Reading a nanobody interface, mutant by mutant

The surface this nanobody covers is a patch of helices and loops in the C-terminal half of a Yae1 family protein from Archangiaceae. Leucines, alanines and a tryptophan mix there with a histidine, serines and aspartates. The target sequence shown may be one domain of the full protein.

Target sequence: MRSYAEELMERGHQEGLARGREEGRQEGREEGRLQGRAEVVLRLLTARGVHVDDASRQHILSCSDAALLDLWFDRAIHATSLSEVLAPLSP

Starting nanobody (VHH) sequence: QLQLVESGGGLVQAGGSLRLSCTASGSTADMGWFRQGPGKEREFVAVIYVSDGFTYYVDSVKGRFTISRDNAKNTLYLQMNSLKSEDTAVYYCAARPPANPRKLYWGKGTRVTVSS

Computed backbone of the complex, before any changes:
Amino acid sequence: MRSYAEELMERGHQEGLARGREEGRQEGREEGRLQGRAEVVLRLLTARGVHVDDASRQHILSCSDAALLDLWFDRAIHATSLSEVLAPLSP
Amino acid sequence: QLQLVESGGGLVQAGGSLRLSCTASGSTADMGWFRQGPGKEREFVAVIYVSDGFTYYVDSVKGRFTISRDNAKNTLYLQMNSLKSEDTAVYYCAARPPANPRKLYWGKGTRVTVSS
Repeated sequence: MRSYAEELMERGHQEGLARGREEGRQEGREEGRLQGRAEVVLRLLTARGVHVDDASRQHILSCSDAALLDLWFDRAIHATSLSEVLAPLSP
Repeated sequence: QLQLVESGGGLVQAGGSLRLSCTASGSTADMGWFRQGPGKEREFVAVIYVSDGFTYYVDSVKGRFTISRDNAKNTLYLQMNSLKSEDTAVYYCAARPPANPRKLYWGKGTRVTVSS
């Protein structure tokens, strides 16, 4: 027979496991969302004929800042050079 | 408000070197140098990103200028070598804070004059 203390410990353990799985799923969804935004930026640059070297490609793909990716997307729509995206000259 | 203070400008002969500095009063996501020559519009020179150390340069300074950052001092540098008369400009430090990356902050500028 389990004591009340053993039941509390088992519930605490199961709640910890459930929290860990949910945090992992949320992290994976956020990472996939950021990756997708970065890939759209790169596709826009290709469509505009802007060359993106390997280092710059990795910099964009590894970005974990959604607001920065949104800024780069907005700039990439009209960019004629990579500097117009990565070093914005004006708002 | 993020404040940027540049220093290191001056008069130098063509072929010479200068190092510019810019100290930021707070956190930045990326920092860069821009310049404005006589009668010209402000142009991009170089950028460095704090998170990954990524750097990017305008073609006209590649191989001559090096952007770097001292994280402990929150200080941005521009090492300028093999200076040419066309590098004569007011050099501006610029930075974007991580909390508001659409907000761009500027220093007051430091003057660089390259004599022949």

The structures and every rise or fall in binding are computed predictions, and none has been checked by measurement. Residues are numbered sequentially along each chain, with no antibody numbering scheme.

In the starting model, the binder's Y49, D52 and F54 gather around target H59, while its F44 and Y56 lie by target S83. Binder F34 and R96 meet the loop near the target's C terminus, and binder P101 and R102 reach the helix bearing target A67, L71 and D74. Each mutant is built on the current lead, initially this starting design, and compared with it.

What happens when the binder takes Y49F and R102G together? Predicted affinity is far lower, and neither mutation is kept. Binder Y49 rests against target H59, L68 and W72, hydrogen bonding to W72 and the backbone of L86. Binder R102 lies on target L71 and forms a salt bridge with D74. Phenylalanine lacks the tyrosine hydroxyl, and glycine gives up the entire charged side chain. The mutant cannot be placed reliably on the target, and either loss could be responsible.

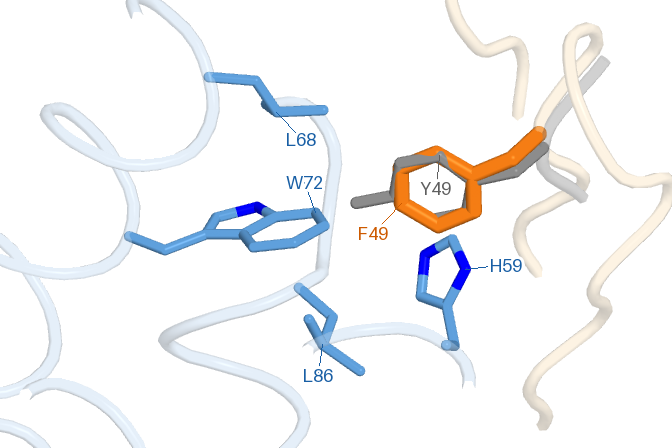
Y49F is shown with the old side chain in gray, the new one in orange, and target H59, L68, W72 and L86 in blue. These views use one predicted model apiece and draw its polar contacts as dashes; a bond that most other predictions lack is treated as absent in the text.

How does the pair F54T and R96W fare? It underperforms badly in silico and is dropped. The binder's F54 ring covers target A55, S56, H59 and L86, and its R96 leans on target P88. Threonine may be too small for the first job and tryptophan too bulky for the second, but the mutant has no dependable structure and the effects cannot be separated.

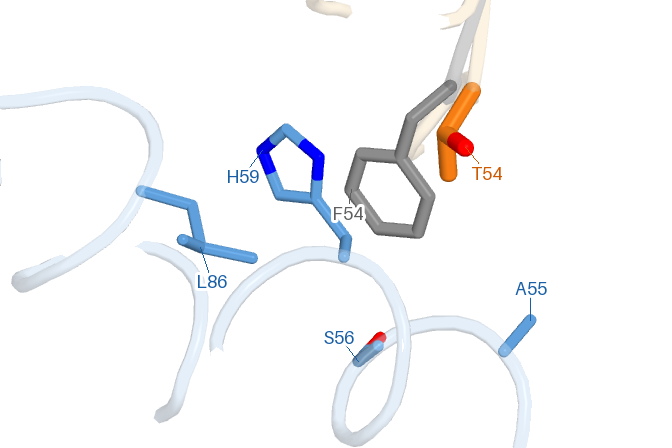
F54T is overlaid on the earlier design's pose, beside target A55, S56, H59 and L86.

What does V47W do on its own? The modelled interaction gets much weaker, so valine stays. Binder V47 only grazes target L86 and A87, and with tryptophan there is no clear binding arrangement. The large indole ring probably does not fit: a light contact need not mean there is room to fill.

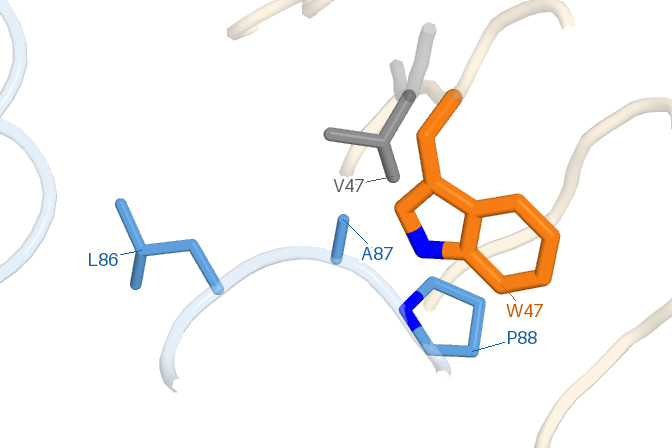
V47W appears with target L86, A87 and P88.

Does P98K make a difference? Predicted affinity is essentially unchanged, and the starting design remains the current lead. Binder P98 just brushes target D65. Lysine could in principle pair with that aspartate, but it forms no consistent contact with the target.

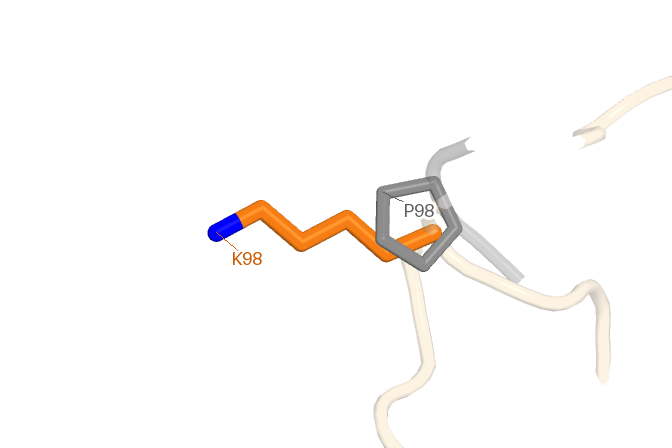
P98K is seen up close, with no target residue near enough to be drawn.

What about P101V? This mutation is predicted to stabilize the complex, and the mutant becomes the current lead. Where the binder's proline sits against target A67, valine reaches both A67 and L68, so its branched, nonpolar side chain seems to suit this hydrophobic stretch of helix. Nearby adjustments may also help: binder Y49 now rests on target L86, and binder R96 hydrogen bonds to the backbone of target A87.

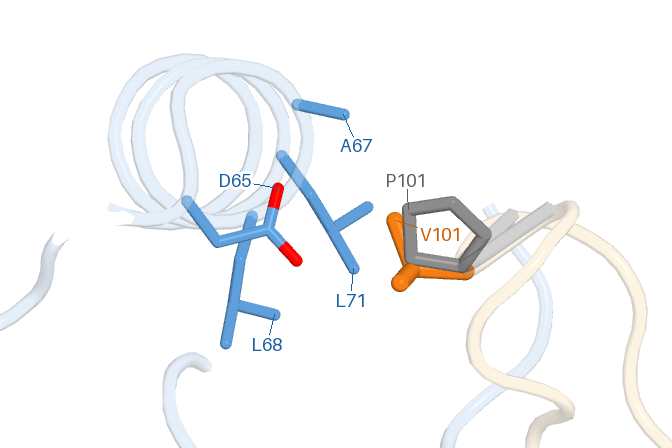
P101V is shown among target D65, A67, L68 and L71.

With V101 in place, how do Y49M and R96Y perform? The mutant underperforms by a wide margin in silico and is set aside. Methionine cannot reproduce the hydrogen bonds from binder Y49 to target W72 and L86. Replacing binder R96 removes a positive charge close to target R75, which might ease repulsion, but also removes a side chain that contacts target L71 and P88 and bonds to the A87 backbone. No trustworthy complex emerges, and either mutation could be at fault.

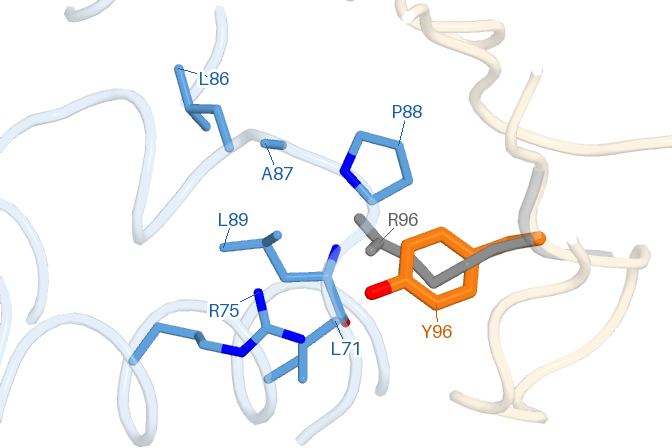
R96Y is laid onto the earlier design's pose, near target L71, R75 and L86 through L89.

What comes of combining Y49F with A94L? The pair is predicted to destabilize the complex severely, and the current lead stands. Binder position 49 again loses the hydroxyl that serves target W72 and L86, while binder A94, which skims target P88, grows considerably. The new contacts cannot be resolved. Both mutants containing Y49F fare poorly, which casts suspicion on the missing hydroxyl, although neither tests it alone.

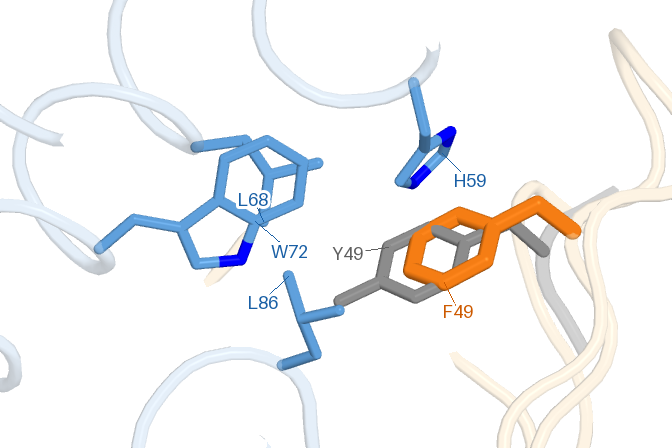
Y49F is drawn against target H59, L68, W72 and L86.

How does the binder respond to Y56K? Its predicted affinity is much lower, so tyrosine is retained. Binder Y56 lies against target L82 and S83, whereas the lysine mutant has no well-defined position on the target. A flexible, charged chain is probably a poor substitute for a flat ring beside that leucine.

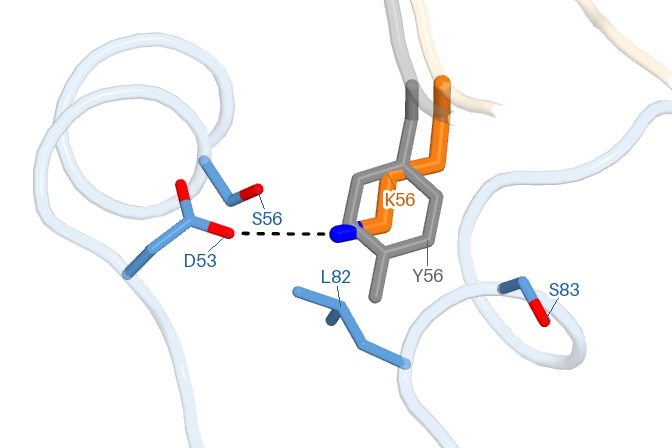
Y56K appears alongside target D53, S56, L82 and S83.

What if the mutations are G32M and Y56F? The modelled interaction gets far weaker, and both are discarded. Binder G32 makes only glancing contact with target P88, so methionine may crowd the site or disturb the nanobody's own backbone. Phenylalanine keeps the ring that meets target L82 and S83 but loses its hydroxyl. The mutant's placement is too uncertain to check either idea.

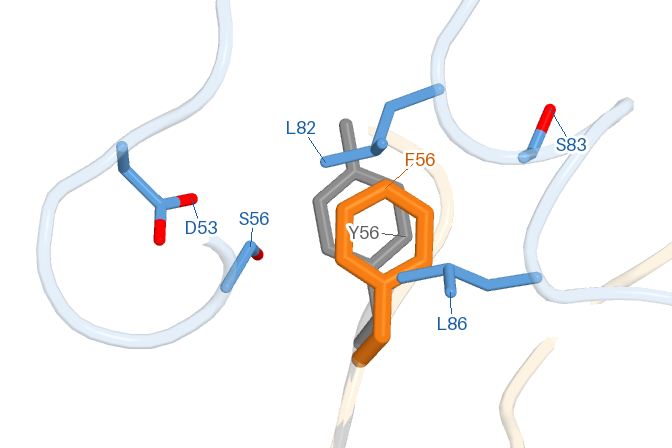
Y56F is shown with target D53, S56, L82, S83 and L86.

Where do P98K and L104T take the design? Predicted affinity is higher, and both join V101 in the current lead. Binder L104 lies across target P88, L89 and S90. Threonine keeps the P88 contact and adds a hydrogen bond to the L89 backbone, while binder K98 comes only faintly into contact with target D65.

Elsewhere, binder V47 settles on target A87, binder A94 meets target P88, and binder R96 gains a hydrogen bond to the backbone of target L86, though binder F34 leaves target L89. Since P98K alone is neutral in the starting design, L104T is the likelier contributor, perhaps because a small polar residue suits the loop's backbone. It is not tested alone, however.

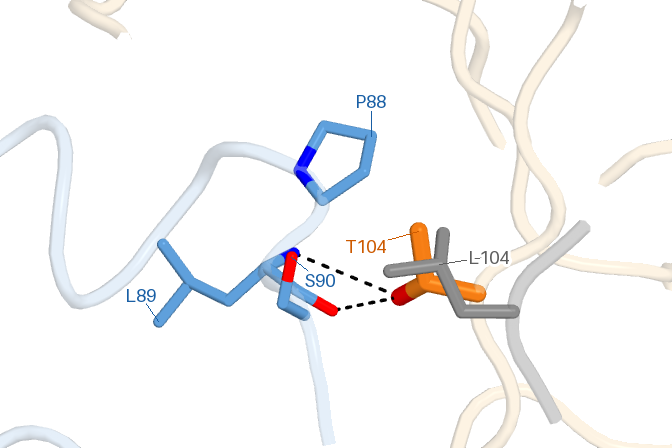
L104T sits beside target P88, L89 and S90.

What is the effect of D30I with Y49W? They are predicted to destabilize the complex greatly, and neither is carried forward. Binder D30 rests on target P88, and binder Y49 fits among target H59, L68, W72 and L86. Tryptophan is larger and cannot offer tyrosine's hydrogen bonding geometry, a plausible reason why no reliable complex forms in the model, although D30I may contribute.

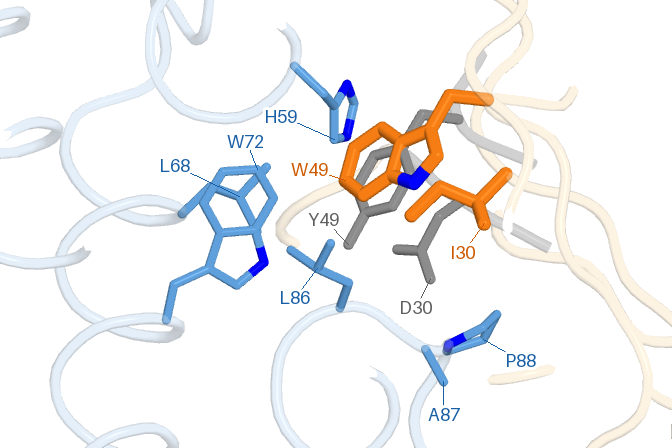
Y49W and D30I are shown with target H59, L68, W72 and L86 through P88.

How does A95R compare with the current lead? It underperforms in silico, and alanine stays. Binder A95 is at the fringe of target P88, and arginine finds no lasting partner. Its effect looks indirect. Binder F34, F44 and Y56 gain contacts with target L89, P88 and L86, respectively, while binder V47, Y49 and A94 lose their packing on target A87, L86 and P88. The long side chain may nudge the interface into a poorer fit.

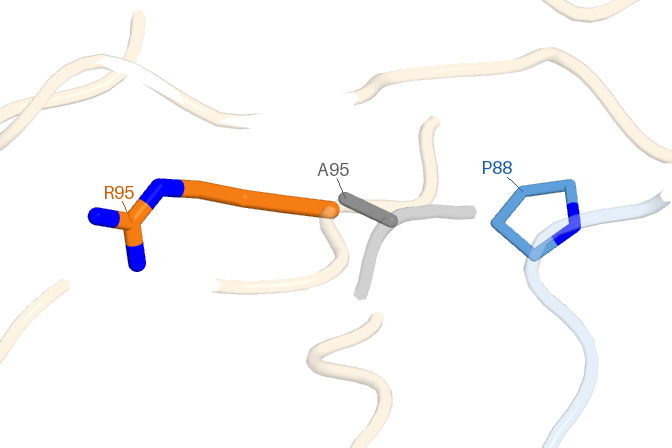
A95R is pictured with target P88.

What does R96W do alone? Predicted affinity is sharply lower, so arginine is kept. In the current lead, binder R96 lies along target L71 and P88 and hydrogen bonds to the backbone of L86 and A87. The mutant yields no convincing bound structure. A rigid indole probably cannot match arginine's reach and array of hydrogen bond donors, a reading that also fits the earlier pairs containing R96W and R96Y.

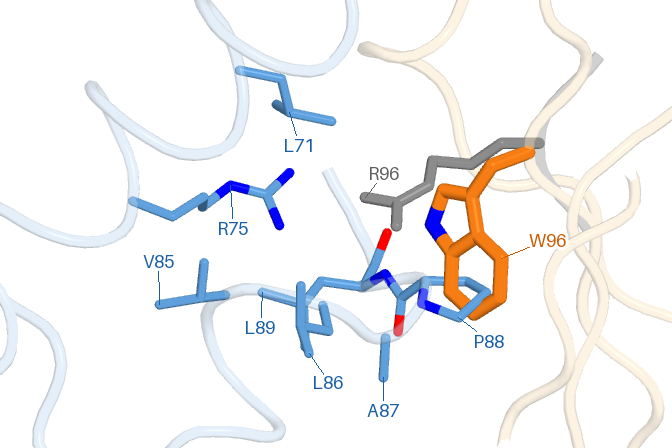
R96W is superimposed on the earlier design's pose, with target L71, R75 and V85 through L89.

And D30I together with Y56F? The modelled interaction gets weaker, leaving the current lead in place. Binder I30 keeps target P88 and adds L68, and binder F56 still covers target L82 and S83. Binder F34 regains target L89, but binder A94 and T104 come off target P88, and binder R96 loses its bond to the backbone of target L86. Those losses may outweigh the added packing. This milder result also suggests that G32M and Y49W play a part in the larger drops seen earlier.

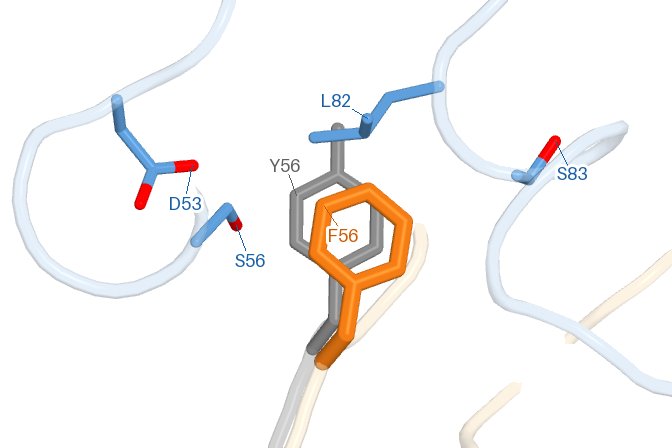
Y56F is displayed next to target D53, S56, L82 and S83.

Does T104S change the picture? The mutant performs about the same in silico, and threonine is retained. At binder position 104, serine preserves both the contact with target P88 and the hydrogen bond to the L89 backbone, while binder F34 picks up target A87. The shared hydroxyl appears to matter more than threonine's extra methyl group.

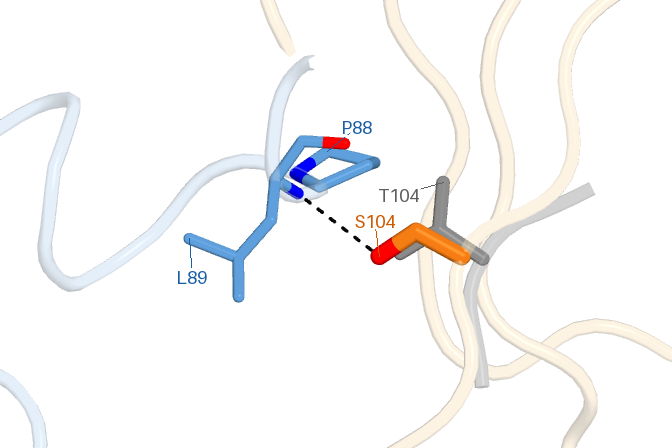
T104S is shown beside target P88 and L89.

What happens with F54L? Predicted affinity is far lower, and phenylalanine stays. Binder F54 spans target A55, S56, H59 and L86, but the leucine mutant cannot be positioned with any certainty. Hydrophobicity alone seems insufficient here. The broad, flat ring probably matters, which is also consistent with the pair containing F54T.

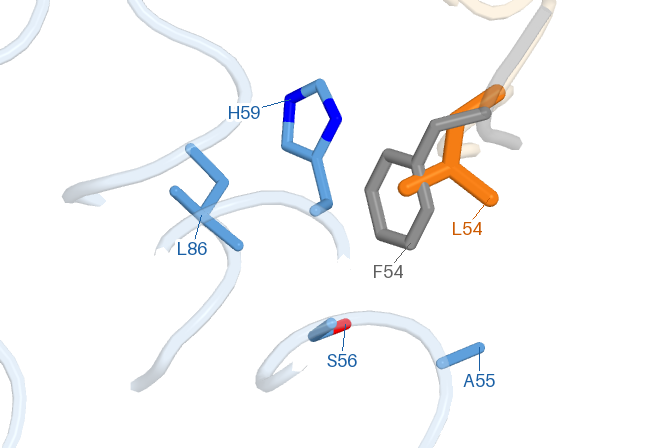
F54L appears with target A55, S56, H59 and L86.

The best design of the series carries P98K, P101V and L104T. It far outperforms the starting nanobody in silico, and its interface is modelled with confidence.

Final nanobody sequence: QLQLVESGGGLVQAGGSLRLSCTASGSTADMGWFRQGPGKEREFVAVIYVSDGFTYYVDSVKGRFTISRDNAKNTLYLQMNSLKSEDTAVYYCAARPKANVRKTYWGKGTRVTVSS

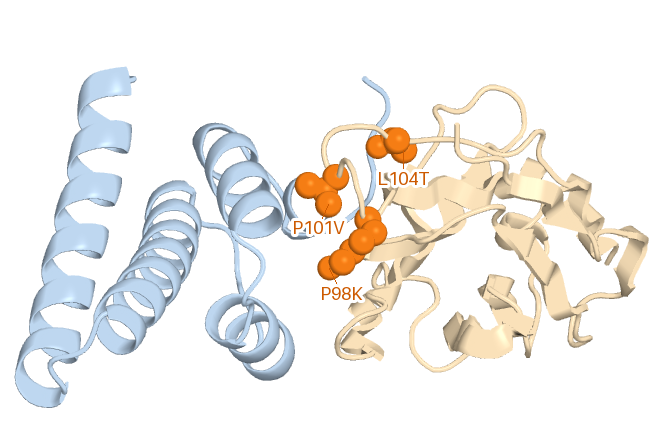
The whole final complex is shown with the target in pale blue, the binder in pale orange, and the side chains changed by P98K, P101V and L104T as orange spheres.

Against this target, the predictions favor aromatic side chains on the helices: binder F54 over target A55, S56, H59 and L86, and binder Y56 on target L82 and S83. They also favor tyrosine at binder position 49, hydrogen bonded to target W72 and the L86 backbone, although every replacement there comes with a second mutation. Binder position 101 does well with valine against target A67, L68 and L71, next to the salt bridge from binder R102 to target D74, whose contribution is not isolated.

Around the target's C-terminal loop, the predictions favor hydrogen bonds to the backbone, from arginine at binder position 96 and a small hydroxyl residue, threonine or serine, at 104. Binder position 98 appears to accept either proline or lysine. The changes to avoid are giving up the aromatic rings, trading R96 for an aromatic residue, and adding bulk where small binder residues face the loop, at 47 and 95 and possibly at 32 and 94.